The starting design was an 81-residue minibinder that rested its third and fourth helices against a largely helical surface of the target, an addiction module antidote protein of the HigA family. All structures and outcomes described here came from computational prediction, and none from measurement.

Target sequence: MTKNGMRPVHPGEILKEEYLEPLELTSAALARALGVSTPTVNDIVLQRRGVSADVALRLAACFETTPEFWLNLQLTYDLRKAEIERGSAIKAQVQRIAHCA

Starting binder sequence: SKTLFQKIQEFLKELKKNPNASPELVKKLEELAKKAEEYERKGIPKEALNSDIQDLYVLFSKSSDPAIKKLGMKYFRILLQ

The predicted pose of the binder on its target:
Amino acid sequence: MTKNGMRPVHPGEILKEEYLEPLELTSAALARALGVSTPTVNDIVLQRRGVSADVALRLAACFETTPEFWLNLQLTYDLRKAEIERGSAIKAQVQRIAHCA
Amino acid sequence: SKTLFQKIQEFLKELKKNPNASPELVKKLEELAKKAEEYERKGIPKEALNSDIQDLYVLFSKSSDPAIKKLGMKYFRILLQ
Repeated sequence: MTKNGMRPVHPGEILKEEYLEPLELTSAALARALGVSTPTVNDIVLQRRGVSADVALRLAACFETTPEFWLNLQLTYDLRKAEIERGSAIKAQVQRIAHCA
Repeated sequence: SKTLFQKIQEFLKELKKNPNASPELVKKLEELAKKAEEYERKGIPKEALNSDIQDLYVLFSKSSDPAIKKLGMKYFRILLQ
């Protein structure tokens, strides 16, 4: 069992569990409110697609969040996922450049 | 405007009002507050704590008390802005 707080949290999980389910909104209903296609919302909810800047602005307007709320979720997810999957390989591949006076 | 440390202190104050708040949740939030204060002092950008804030959100989301879950979501939105 993965330790609590070790797994990456996709913005789609937040959208589904903290917005759609409590508000009893379908993906289709949200897509209409956002002015986007239903597959756009479905793919985010199913964690197949990330939140773009355009979608972040739409979600922010719709739910009275900041766009940064959604973009920071996406950033943290991408970074944590990349660290888990590629972190050791990247550190082995990348050469440090020192800045010295 | 309020610093990340000040926002976490407000969260802690509200959490402590709920008698069902576990000592573990309070301790984890106090640890986040200490880290936020240290980062502010050292000039480390607050975004470096975004992963810690998400970990805390996950912990709060597992609470059986709906008020604690709602409080966690409220402050998750505030802290990640």

From binder helix 3, Gln54 lay against target Thr76, Asp55 formed a salt bridge with target Arg80, and Tyr57 contacted target Ile14 and hydrogen-bonded to Glu18. From helix 4, Met73 met target Glu18 and Tyr19, while Phe76 covered target Ile14, Phe69 and Leu73. Binder Arg77 and Leu80 both touched target Phe69, the former hydrogen-bonding to target Tyr19 and the latter, through its backbone, to target Asn72. The binder's terminal Gln81 rested on target Thr66. This design served as the current lead until a variant improved on it.

The first step, Tyr57 to Phe with Met73 to Ala, was predicted to reduce affinity relative to the starting design. The edits removed the hydroxyl that had bonded to target Glu18 and most of the side chain that had met Glu18 and Tyr19. The variant could not be placed reliably on the target, and either loss may have been responsible.

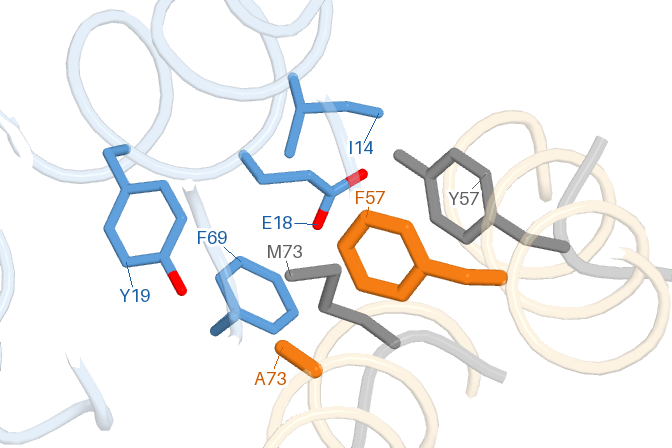
Tyr57 to Phe and Met73 to Ala near target Ile14, Glu18, Tyr19 and Phe69, with old side chains in gray, new ones in orange and target residues in blue. Throughout, dashed lines are the polar contacts of just the one model drawn; only those that persist from model to model count as bonds in the text.

The binder bearing Ser51 to Tyr and Lys62 to Glu was modelled to engage the target about as tightly as the current lead. On helix 3, Tyr51 lay against target Thr76 and Leu79, whereas serine had only grazed Thr76 and Arg80; position 62 made no lasting contact in either form. The binder also shifted, moving Tyr57 from target Glu18 to Val9 and Glu13 and drawing Phe76 off target Phe69. Gains and losses may have cancelled, and the edits were not kept.

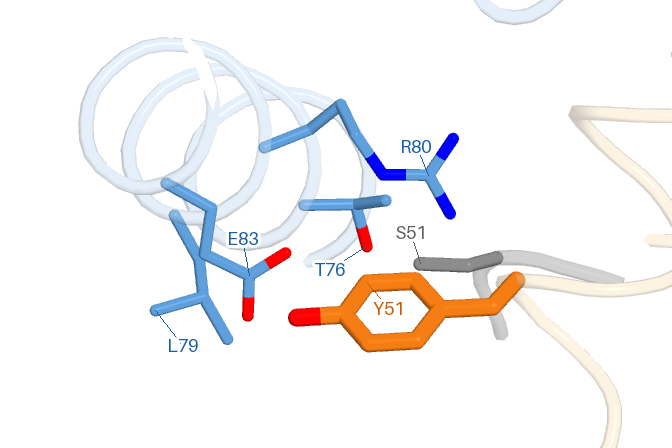
Ser51 to Tyr beside target Thr76, Leu79, Arg80 and Glu83.

The Met73 to Phe variant's predicted grip on the target was far tighter than before, and it became the current lead. The ring kept methionine's contacts with target Glu18 and Tyr19 and also reached Ile14 and Phe69, probably filling out the hydrophobic patch already occupied by binder Phe76. Elsewhere, binder Gln54 gained contact with target Val9 and a hydrogen bond to its backbone, and Leu80 settled against target Asn72, although Arg77 lost its hold on target Tyr19.

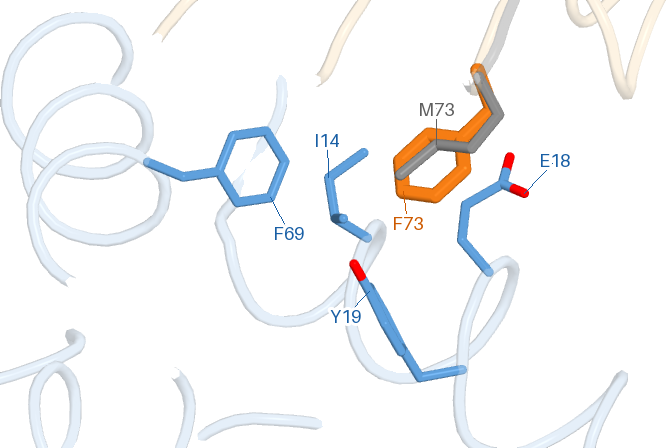
Met73 to Phe among target Ile14, Glu18, Tyr19 and Phe69.

Gln54 to Leu with Val58 to Ala was predicted to reduce affinity sharply. Leu54 touched target Leu73 and Thr76 but gave up glutamine's contact and hydrogen bond with Val9. Ala58 met target Gly5, whereas valine had skimmed Arg7 and Val9. Binder Phe73 also lost target Ile14 and Phe69, suggesting that these helix 3 edits disturbed the seating of helix 4.

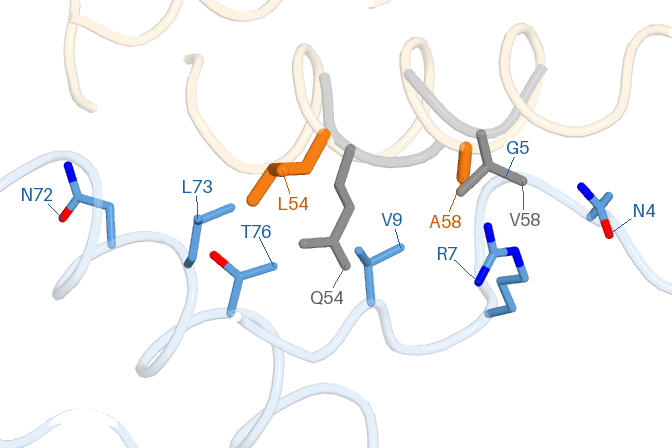
Gln54 to Leu and Val58 to Ala near target Gly5, Arg7, Val9, Leu73 and Thr76.

With Lys62 to Thr and Gln81 to Asn, the binder was expected to engage the target less tightly than the current lead. Position 62 again had no stable partner, while the shorter Asn81 only brushed target Thr66 and nearby Thr65 and Phe69. Binder Phe73 slipped from target Ile14 and Phe69, and Leu80 lost its backbone bond to target Asn72. The terminal edit seemed the likelier cause, though it was not tested alone.

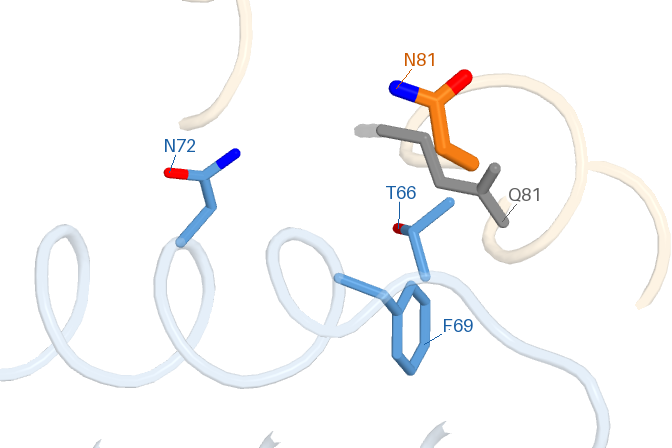
Gln81 to Asn beside target Thr66, Phe69 and Asn72.

The Phe73 to Thr variant's computed grip was far looser than that of the current lead. No dependable bound arrangement emerged. Threonine, being small, branched and partly polar, presumably could not span target Ile14, Glu18, Tyr19 and Phe69 as the ring had.

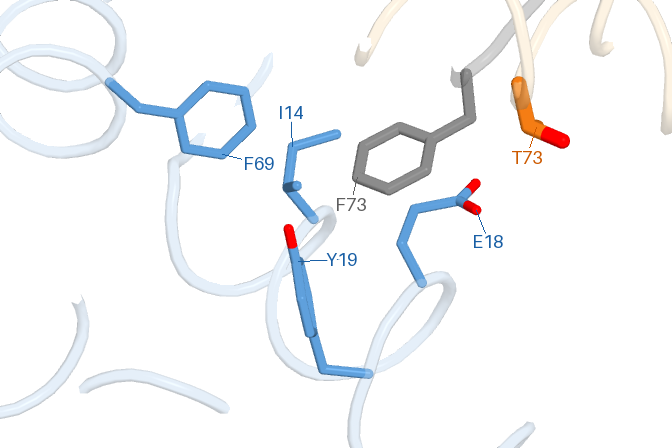
Phe73 to Thr with target Ile14, Glu18, Tyr19 and Phe69.

Tyr57 to Ile was predicted to lower affinity greatly. Tyrosine had offered both a broad surface to target Ile14 and a hydrogen bond to Glu18, and the variant's position on the target was uncertain. Because isoleucine is nonpolar but shorter and lacks a hydroxyl, the result suggested that hydrophobicity alone was insufficient here.

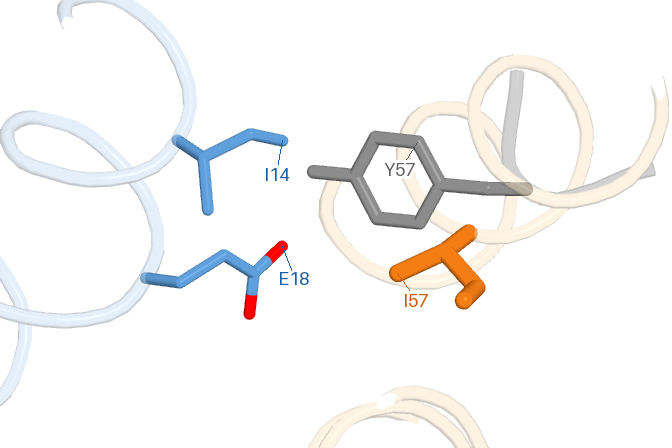
Tyr57 to Ile beside target Ile14 and Glu18.

The binder carrying Asp55 to Lys and Phe76 to Asn was modelled to bind far less tightly than the current lead, and it had no well-defined placement. Asp55 had touched target Gly5 and Met6 and paired with Arg80, which a lysine would tend to repel. Asn76 put a small polar amide where a ring had covered target Ile14, Phe69 and Leu73. Both edits were plausible causes.

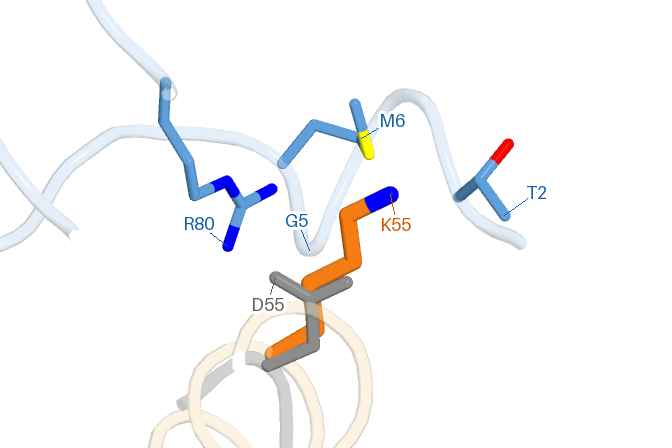
Asp55 to Lys, with the variant overlaid on the earlier design's pose, near target Thr2, Gly5, Met6 and Arg80.

The Leu80 to Ile variant's predicted hold was looser than before. Leucine, at the end of helix 4, had contacted target Phe69, Asn72 and Leu73, but isoleucine retained only Phe69. The backbone bond to target Asn72 passed to binder Gln81, which left target Thr66. Since the two side chains are equal in size, branching next to the backbone probably fitted this site less well.

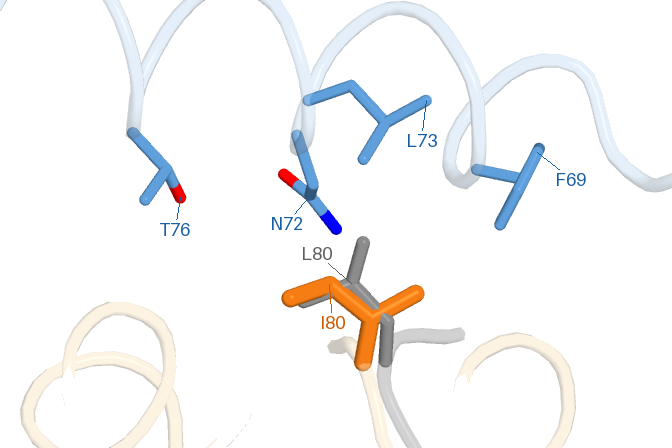
Leu80 to Ile near target Phe69, Asn72, Leu73 and Thr76.

Arg77 to Lys with Leu80 to Met was predicted to enhance affinity, and both edits were carried forward. Lys77 lay on target Phe69 as arginine had, and Met80 preserved leucine's contacts with target Phe69, Asn72 and Leu73, including the backbone hydrogen bond. The unchanged contacts did not explain the gain. Flexible, unbranched methionine may have fitted more closely, but neither edit could be credited individually.

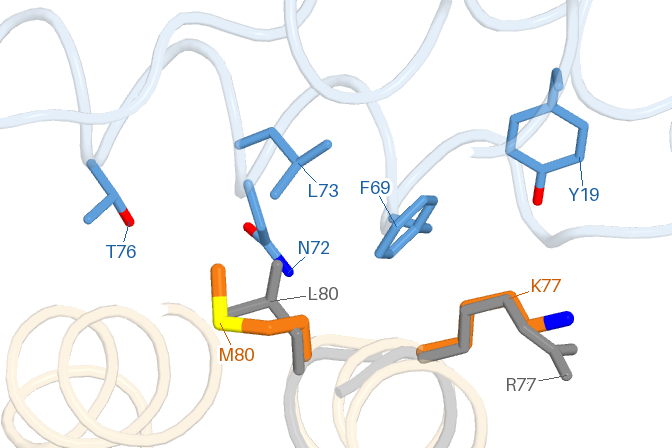
Leu80 to Met and Arg77 to Lys with target Tyr19, Phe69, Asn72 and Leu73.

The binder bearing Val58 to Leu and Ser61 to Arg was computed to engage the target more tightly, and it became the current lead. Leu58 rested on target Met6 and Val9, whereas valine had scarcely reached Val9. Further along helix 3, Arg61 replaced a serine with no consistent contact and formed a salt bridge with target Glu13, though close to the like-charged Arg7. Binder Asn50 gained target Thr76, and Gln54 lost its bond to the backbone of target Val9. The longer side chains apparently gained more than they cost.

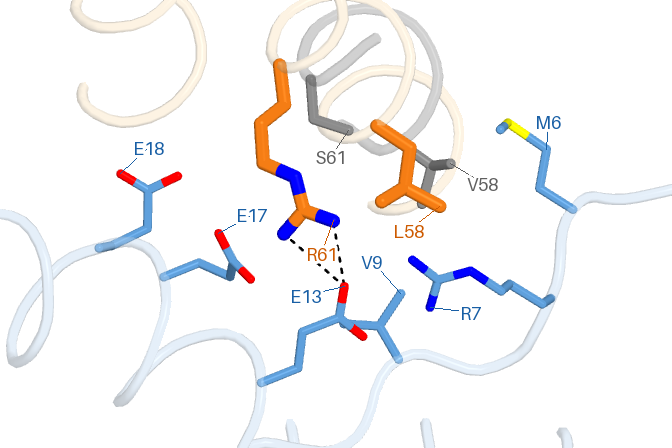
Val58 to Leu and Ser61 to Arg near target Met6, Arg7, Val9 and Glu13.

With Tyr57 to Gln and Phe73 to Gln, the predicted grip was far looser than before. Gln57 made only glancing contact with target Ile14, Glu18 and Leu73. Gln73 hydrogen-bonded to the backbone of target Glu18 but lost Ile14, Tyr19 and Phe69, and binder Phe76 also left target Ile14. Binder Arg61 gained contact with target Glu13 and Ile14 and a salt bridge with Glu17, yet the new interactions appeared to be poor substitutes for aromatic packing.

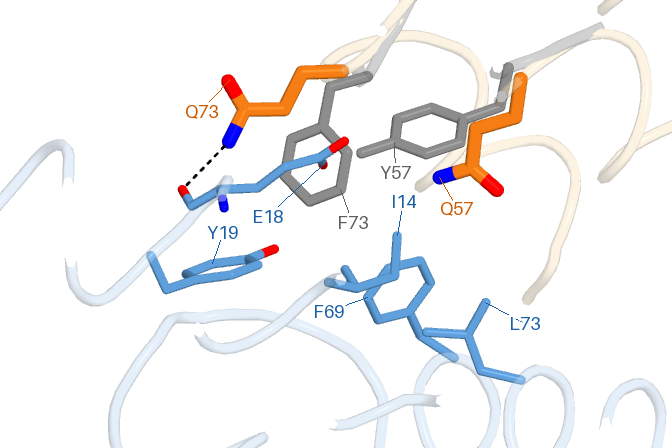
Phe73 to Gln and Tyr57 to Gln among target Ile14, Glu18, Tyr19, Phe69 and Leu73.

The next step, Lys62 to Gln with Phe73 to Asn, was predicted to weaken binding greatly and gave no trustworthy model of the complex. Lys62 had only grazed target Met6, whereas Phe73 had spanned target Ile14, Glu18, Tyr19 and Phe69. Loss of the ring was the more probable cause, given the earlier result for threonine alone at that position.

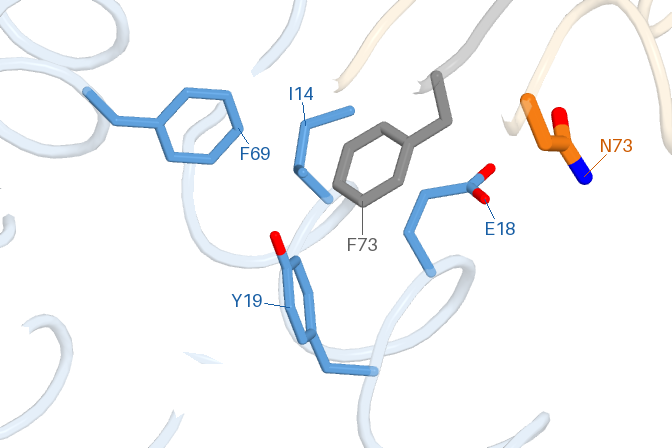
Phe73 to Asn beside target Ile14, Glu18, Tyr19 and Phe69.

The binder with Arg61 to Gln and Gln81 to Glu was expected to engage the target less tightly than the current lead. Neutral Gln61 avoided the repulsion from target Arg7 but forfeited the salt bridge with Glu13 and merely skimmed Glu18. Glu81 rested on target Thr66, which glutamine by then touched only lightly. The lost salt bridge offered one explanation, although the added negative charge at the terminus could also have contributed.

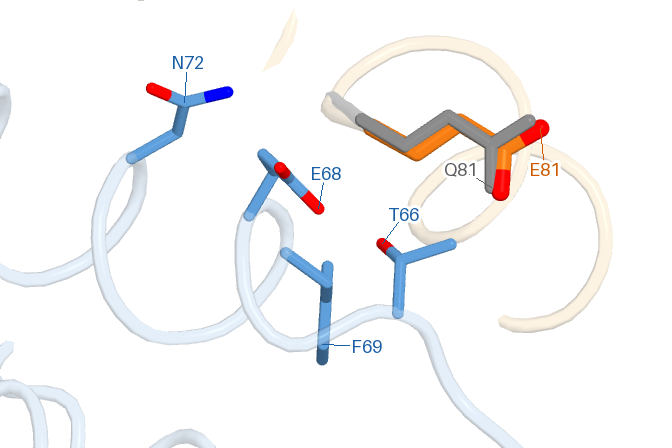
Gln81 to Glu near target Thr66, Glu68, Phe69 and Asn72.

Asn50 to Met with Phe76 to Asp left the modelled grip far looser than before. Asn50 had contacted target Thr76, and Phe76 had covered target Ile14, Phe69 and Leu73; the variant could not be positioned with any certainty. Burying a carboxylate among those nonpolar residues would cost it its bound water with no partner in return, which made Asp76 the likelier, though unproven, cause.

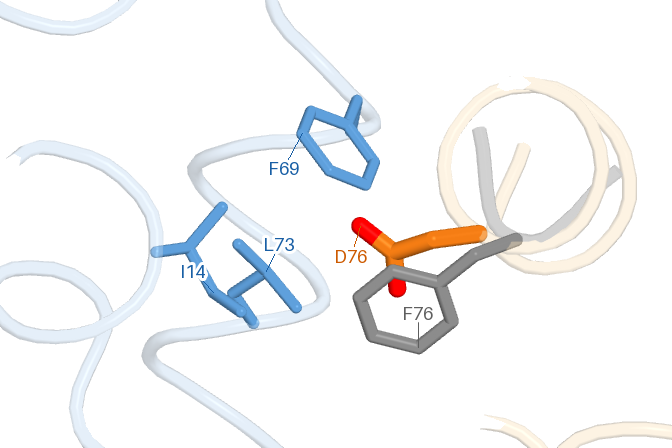
Phe76 to Asp, with the variant overlaid on the earlier design's pose, beside target Ile14, Phe69 and Leu73.

Leu58 to Phe was predicted to reduce affinity relative to the current lead. The ring kept target Val9 but exchanged Met6 for the more polar Asn4 and Arg7. This suggested that leucine matched the local nonpolar surface better and that further bulk was unhelpful.

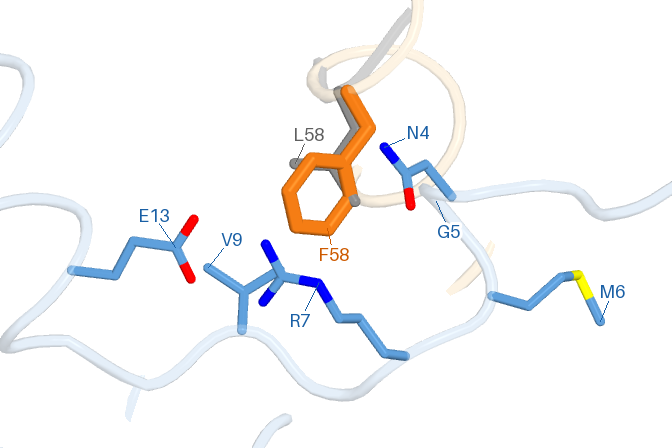
Leu58 to Phe with target Asn4, Met6, Arg7 and Val9.

The binder bearing Asn50 to Tyr and Gln54 to Val was modelled to engage the target more tightly than the current lead, and both edits were kept. On helix 3, Tyr50 retained target Thr76 and extended to Asn72, lying against it and forming a hydrogen bond. Val54 gave up target Thr76 but remained on Val9, a suitable partner for a small nonpolar side chain. Glutamine's hydrogen bond there had already gone, perhaps making it easier to replace, but the contributions of the two edits were not separated.

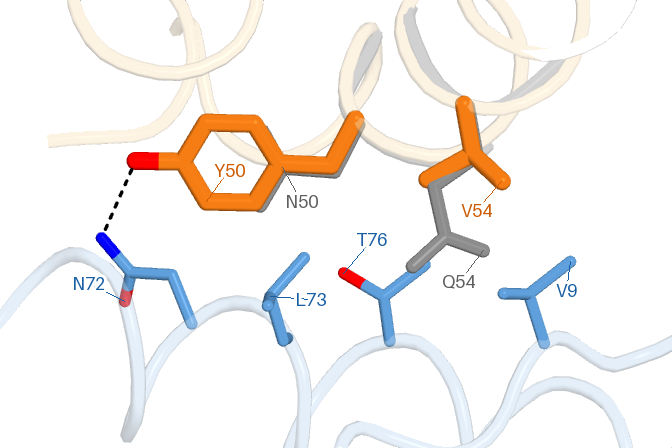
Asn50 to Tyr and Gln54 to Val near target Val9, Asn72, Leu73 and Thr76.

With Phe73 to Gln and Phe76 to Met, the predicted grip was looser than before, and the edits were discarded. Gln73 again bonded to the backbone of target Glu18 while losing Ile14, Tyr19 and Phe69. Met76 made only faint contact with target Ile14, Phe69 and Leu73, and binder Lys77 came away from target Phe69. The flexible chains seemed unable to cover this patch as the rings had.

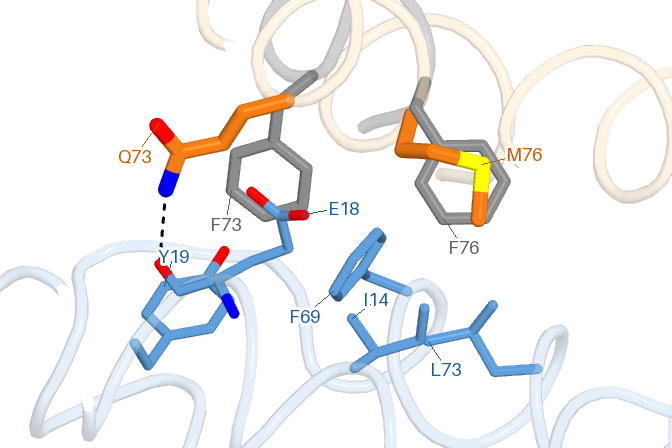
Phe73 to Gln and Phe76 to Met among target Ile14, Glu18, Tyr19, Phe69 and Leu73.

The best design overall combined Asn50 to Tyr, Gln54 to Val, Val58 to Leu, Ser61 to Arg, Met73 to Phe, Arg77 to Lys and Leu80 to Met. It was predicted to bind far more tightly than the starting design, and its interface was modelled with confidence.

Final binder sequence: SKTLFQKIQEFLKELKKNPNASPELVKKLEELAKKAEEYERKGIPKEALYSDIVDLYLLFRKSSDPAIKKLGFKYFKILMQ

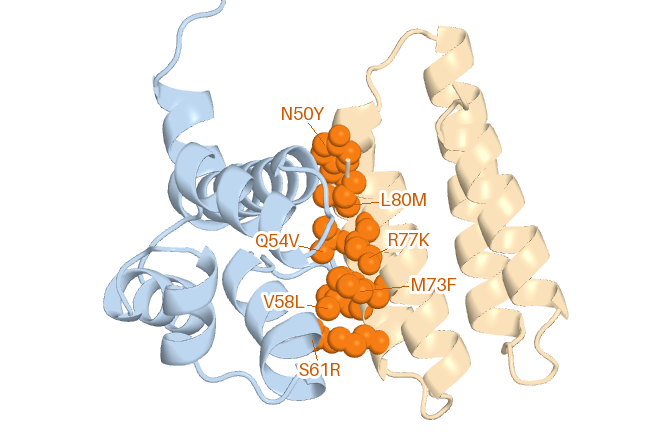
The whole final complex, with the target in pale blue, the binder in pale orange and side chains that differ from the start as orange spheres.

Taken together, the predictions favored an aromatic core over target Ile14, Tyr19, Phe69 and Leu73. Binder Phe73 had the clearest support, along with Tyr57, which also hydrogen-bonded to target Glu18; the evidence for Phe76 came only from paired edits. Around this core, and again mostly from paired edits, they favored Met80 and Lys77 against target Phe69, Tyr50 reaching target Asn72 and Thr76, aliphatic Val54 and Leu58 on target Val9, and a positive Arg61 opposite target Glu13, with Gln81 retained beside target Thr66. They disfavored small or polar replacements for the binder's core rings, even those that added a hydrogen bond, as well as a negative charge at position 76, isoleucine at 57 or 80, and phenylalanine at 58.